# Fitting a minibinder to an Arabidopsis Mediator subunit

A tryptophan, with two tyrosines close by in the same helix, marks this site on a Mediator of RNA polymerase II transcription subunit from Arabidopsis thaliana. The rest of the surface mixes aliphatic side chains with glutamines, asparagines and arginines. The structures here are predictions, and every binding outcome is computed from their interfaces, not measured.

Target sequence: MENENGDDWREEVFQKLRSMRERYLPHVTDVYQRLADKLNHEESLPQQQRSKHFDKFQSMKTNIEQLIQVLSLRKRNIMPILKDCRWDYYEKRIIYFLITLRTGWEDSTAKAASRSVS

Starting binder, 92 residues: MSFFFSFDDDDDSVTGEFQRLYGEQNRLIARASGLDPETAERELAALITRLKAIRKKVRDNPDPELKTDVPFAILFVYLALRRVRRRRRRRR

The binder engages mainly through its third helix, setting Phe72 against the target's Trp87, Leu75 against its Leu73, Met79 and Leu82, and Asp69 opposite its Arg93. Each design modifies the current lead, initially this starting sequence.

## 1. Methionine in place of Phe5

Phe5, in the binder's N-terminal loop, has no lasting contact with the target. Predicted binding is essentially unchanged, so the starting sequence stays. Methionine finds no partner either.

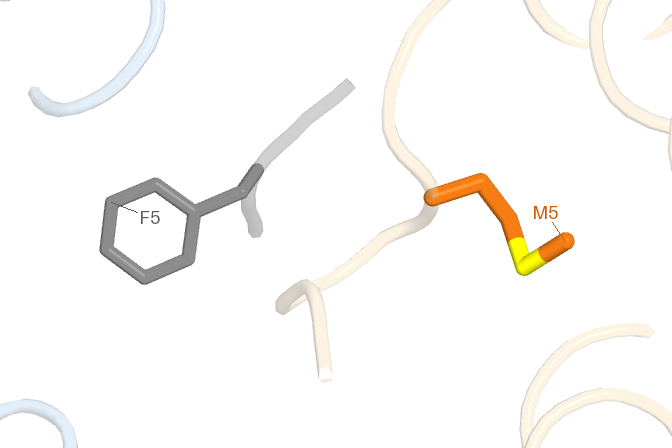
Methionine in place of Phe5, with the old binder overlaid on the new pose, the old side chain gray and the new orange; target residues, blue elsewhere, are out of range. In every panel, a dashed line is a polar contact in that particular model; some don't hold up in repeat predictions, and the text doesn't count them.

## 2. Aspartate in place of Glu65

Glu65, early in the binder's third helix, rests against the target's Tyr89 and hydrogen-bonds to it. The design is predicted to bind better and becomes the current lead. Aspartate keeps both interactions and adds a salt bridge to target Arg93, although binder Asn26 loses its hydrogen bond to Gln66. The shorter side chain probably holds its carboxylate closer to the arginine.

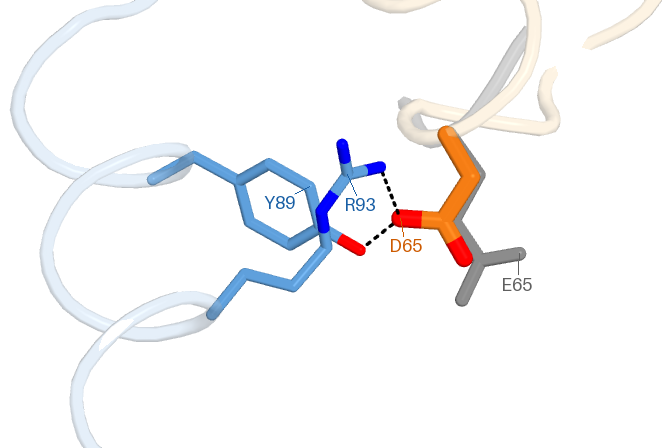
Aspartate in place of Glu65, beside target Tyr89 and Arg93.

## 3. Aspartate in place of Asn26

Asn26, on the binder's first helix, lies against the target's Thr62. The predicted loss is large, and asparagine stays. No reliable binding arrangement emerges, so the cause is uncertain. Since the shapes are so similar, I suspect the cost of partly burying a charge.

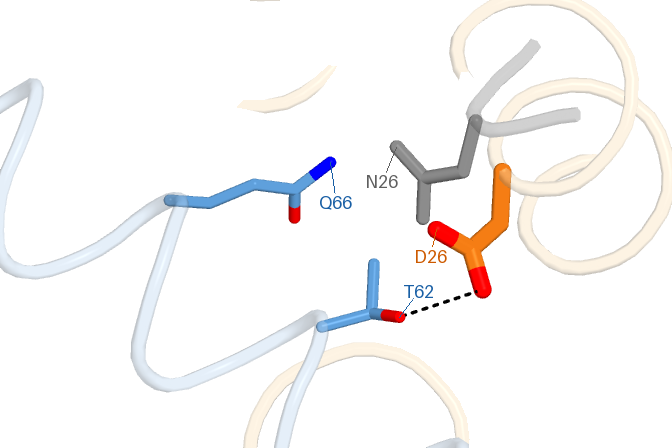
Aspartate in place of Asn26, near target Thr62 and Gln66.

## 4. Phenylalanine in place of Thr68

Thr68, on the binder's third helix, meets the target's Tyr90. Predicted affinity decreases, and the replacement is dropped. The ring reaches target Cys85 as well as Tyr90, but binder Arg55 comes away from Ile81. The added bulk may disturb how the binder seats.

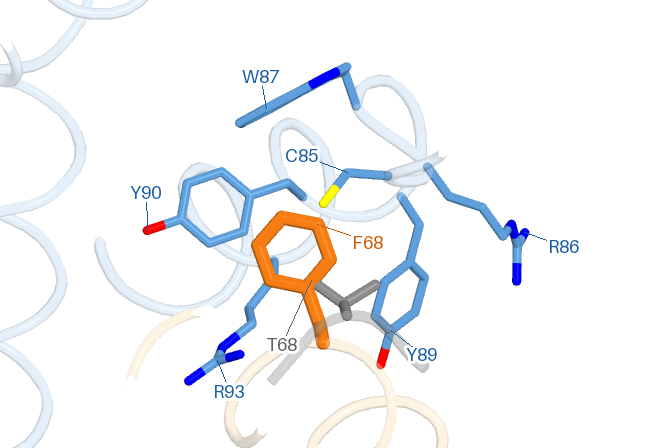
Phenylalanine in place of Thr68, among target residues including Cys85, Trp87 and Tyr90.

## 5. Tryptophan in place of Thr68, methionine in place of Phe76

Binder Thr68 contacts the target's Tyr90, while Phe76, two turns along, covers its Gln66, Gln69 and Val70. This pair is predicted to bind far worse, leaving the current lead standing. The binder cannot be placed with confidence. Crowding by tryptophan would fit design 4, but neither replacement is tested alone.

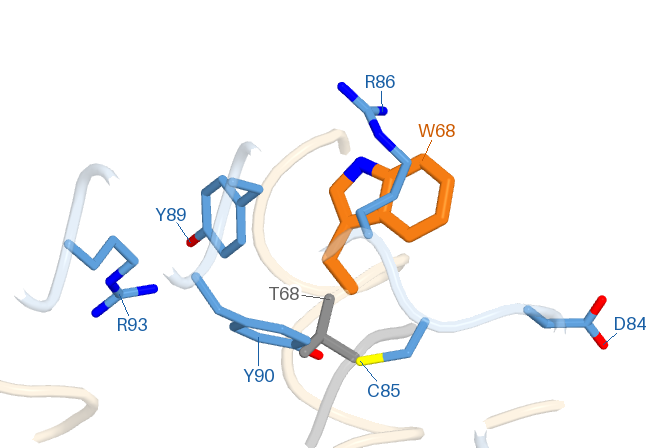
Tryptophan in place of Thr68, with target residues including Cys85, Tyr89 and Tyr90.

## 6. Glutamate in place of Asp69

The binder's Asp69 forms a salt bridge with target Arg93. Lengthening it is predicted to diminish binding, so aspartate remains. Glutamate loses the bridge and only grazes target Tyr90, while binder Leu75 slips off Leu82. The charge is the same, which points to reach and geometry.

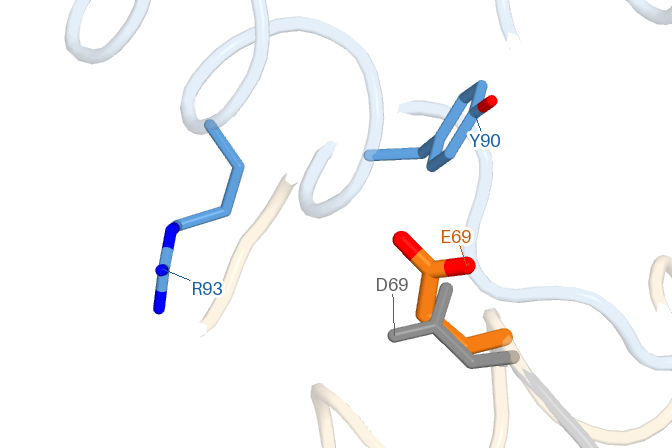
Glutamate in place of Asp69, beside target Tyr90 and Arg93.

## 7. Asparagine in place of Ser2

Ser2, near the binder's N-terminus, has no settled partner on the target. The prediction hardly moves, and the current lead is retained. Asparagine brushes target Arg93, apparently too lightly to matter.

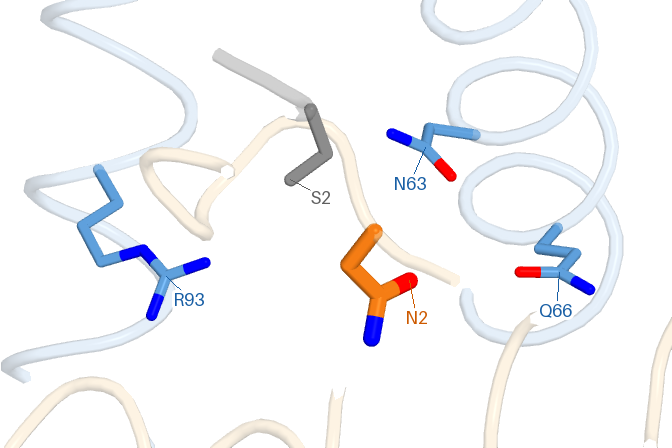
Asparagine in place of Ser2, with the old binder overlaid, near target Asn63, Gln66 and Arg93.

## 8. Histidine in place of Arg82

Far along the binder's third helix, Arg82 skims the target's Arg76 and Asn77 in the current lead. The result is a predicted loss, and arginine is kept. Histidine makes no persistent contact, though binder Phe4 settles against target Phe97. Arginine's length may help, but such faint contacts explain little.

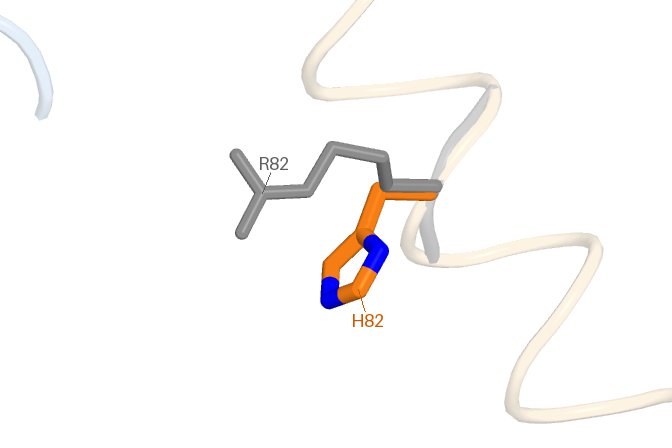
Histidine in place of Arg82, with the old binder overlaid and no target residue in range.

## 9. Isoleucine in place of Phe72

Binder Phe72 sits centrally, among the target's Val70, Leu82, Cys85, Trp87 and Tyr90. Predicted affinity increases sharply, making this the current lead. Isoleucine retains Val70, Trp87 and Tyr90. Nearby, binder Pro64, Asp65 and Thr68 gain packing against target Arg86, Arg93 and Cys85 respectively, while binder Phe76 leaves Gln66. My reading is that a smaller, still hydrophobic side chain lets the start of the helix settle closer.

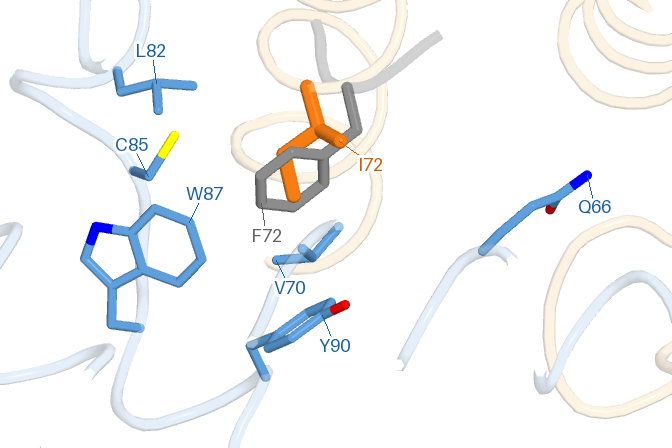
Isoleucine in place of Phe72, among target residues including Val70, Trp87 and Tyr90.

## 10. Aspartate in place of Phe3

In the current lead, the binder's loop residue Phe3 has a backbone hydrogen bond with target Asn63. Binding is predicted to be much the same, and the replacement is not adopted. Aspartate holds no stable contact, suggesting that the bond contributes little.

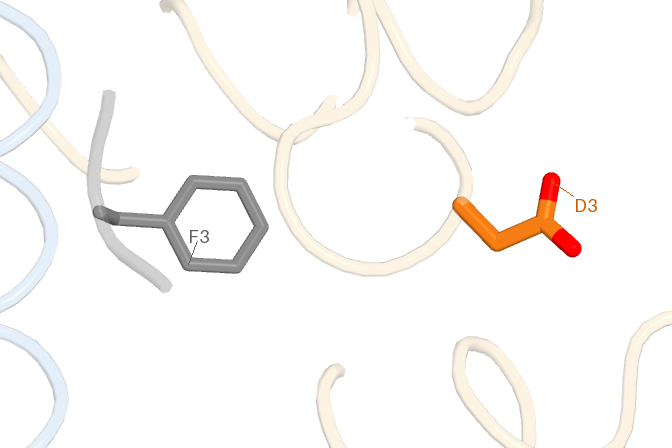
Aspartate in place of Phe3, with the old binder overlaid and no target residue near enough to draw.

## 11. Glutamate in place of Asp65, lysine in place of Phe76

Binder Asp65 lies against target Arg93 in a salt bridge, and Phe76 now contacts the target's Gln69, Val70 and Leu73. The design is predicted to bind worse and is set aside. Glutamate preserves the Arg93 interactions, while lysine trades the ring's partners for packing and a hydrogen bond with target Gln66. Giving up nonpolar contact may hurt, but this also reverses design 2, so either replacement could be responsible.

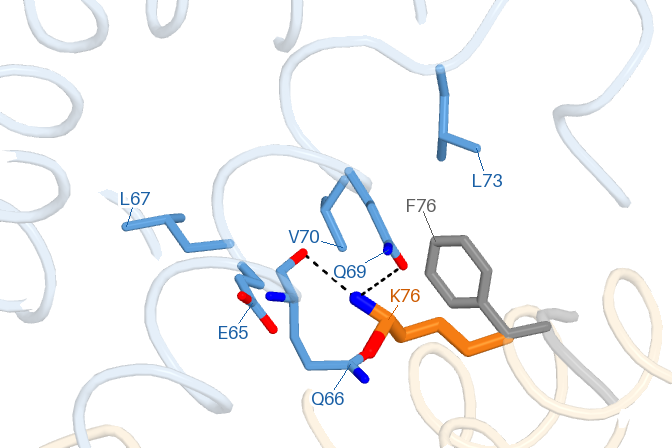
Lysine in place of Phe76, with target residues including Gln66, Gln69, Val70 and Leu73.

## 12. Serine in place of Ala73, valine in place of Phe76

On the binder's third helix, Ala73 has no regular target contact, while Phe76 rests on the target's Gln69, Val70 and Leu73. Together the replacements are predicted to boost binding, and both enter the current lead. Serine grazes target Gln66, and valine meets Gln66 and Gln69. On the binder's first helix, Tyr22 gains packing and a hydrogen bond with target Asn63, and Gln25 hydrogen-bonds to Gln66. Removing the ring may let that helix approach, although the two contributions cannot be separated.

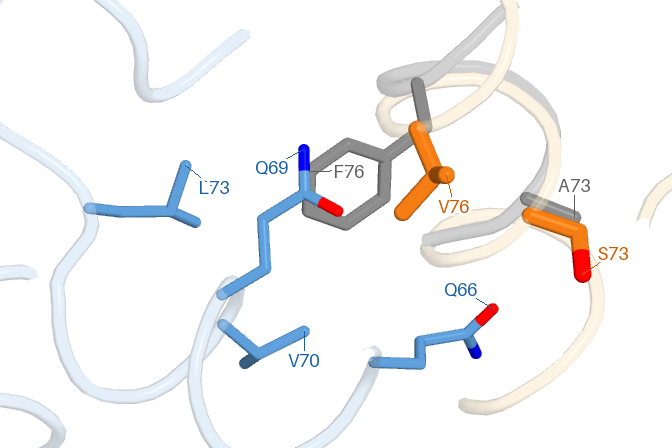
Valine in place of Phe76 and serine in place of Ala73, near target Gln66, Gln69, Val70 and Leu73.

## 13. Alanine in place of Leu79

Leu79, another turn along the binder's third helix, lightly touches target Gln69, Leu73 and Asn77. Predicted affinity holds about level, so leucine stays. Alanine just reaches Gln69. Binder Tyr22 gains packing and a hydrogen bond with target Gln66, while binder Arg82 loses its hydrogen bond to Asn77, changes that may cancel.

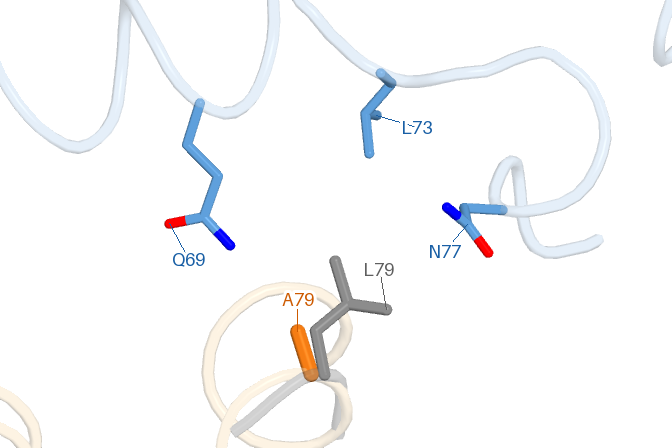
Alanine in place of Leu79, beside target Gln69, Leu73 and Asn77.

## 14. Glycine in place of Ser2

The binder's Ser2 still lacks a consistent target partner. There is no appreciable predicted change, and serine is retained. Glycine, like asparagine earlier, makes only glancing contact with target Arg93.

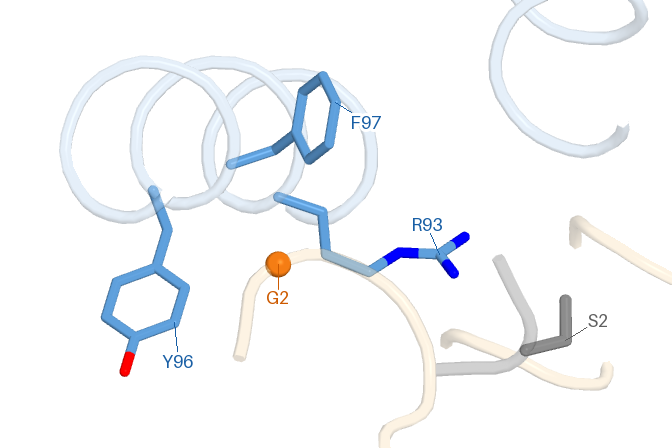
Glycine in place of Ser2, with the old binder overlaid, near target Arg93, Tyr96 and Phe97.

## 15. Tryptophan in place of Phe5

Phe5 in the binder's loop remains without a firm hold on the target. The design is predicted to bind about as well as the current lead, which stands. Even this larger ring merely brushes target Asn63 and Arg93, consistent with a peripheral position.

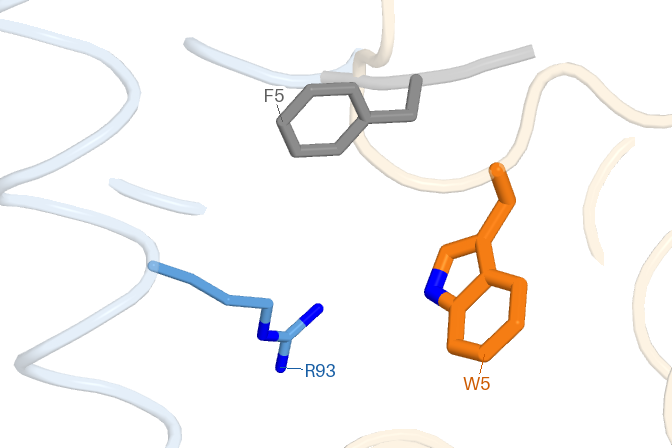
Tryptophan in place of Phe5, with the old binder overlaid, near target Arg93.

## 16. Leucine in place of Ala45

Ala45 lies on the binder's second helix, off the interface. The replacement is predicted to be neutral and is not carried forward. Leucine does not engage the target either, which probably explains the result.

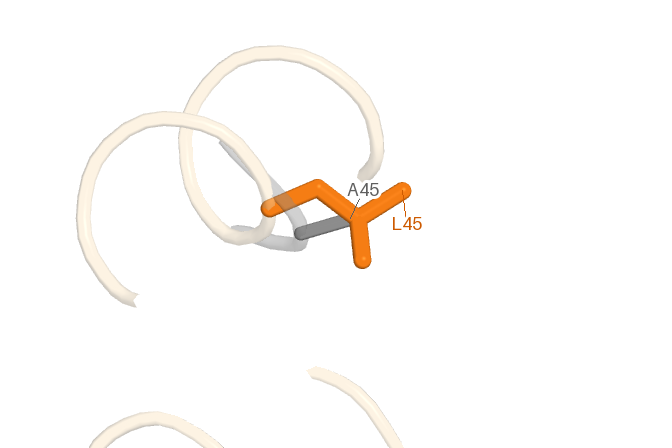
Leucine in place of Ala45, with no target residue close enough to show.

## What the target asks of a binder

The best overall is design 12, predicted to bind far better than the start, with a confidently modelled interface. It carries aspartate in place of Glu65, isoleucine in place of Phe72, serine in place of Ala73 and valine in place of Phe76.

Final sequence: MSFFFSFDDDDDSVTGEFQRLYGEQNRLIARASGLDPETAERELAALITRLKAIRKKVRDNPDPDLKTDVPISILVVYLALRRVRRRRRRRR

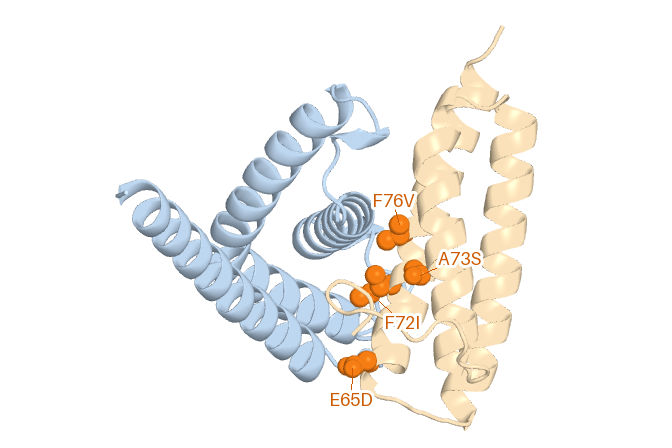
The final complex, with the target pale blue, the binder pale orange and side chains that differ from the start as orange spheres.

The predictions favor a closely seated third helix with compact side chains at its centre. Isoleucine suits binder position 72, against the target's Val70, Trp87 and Tyr90, and threonine is preferred to an aromatic ring at 68. Aspartate is favored over glutamate at both 65 and 69, where the short acids pair with target Arg93. Valine at 76 and serine at 73 are supported only as a pair.

Around this centre, binder Pro71, Ile74, Leu75 and Tyr78 cover the hydrophobic patch formed by target Leu73, Met79, Ile81 and Leu82, though alternatives there are untested. At the polar edges, binder Tyr22, Gln25 and Arg82 hydrogen-bond to target Asn63, Gln66 and Asn77, and neutral Asn26 rests on target Thr62.

The predictions argue against aspartate at binder position 26, added bulk at 68, a longer acid at 69 and histidine at 82. Methionine and lysine at 76 are suspect, but each appears only alongside another replacement. The replacements tried at positions 2, 3, 5, 45 and 79 leave predicted binding about where it is.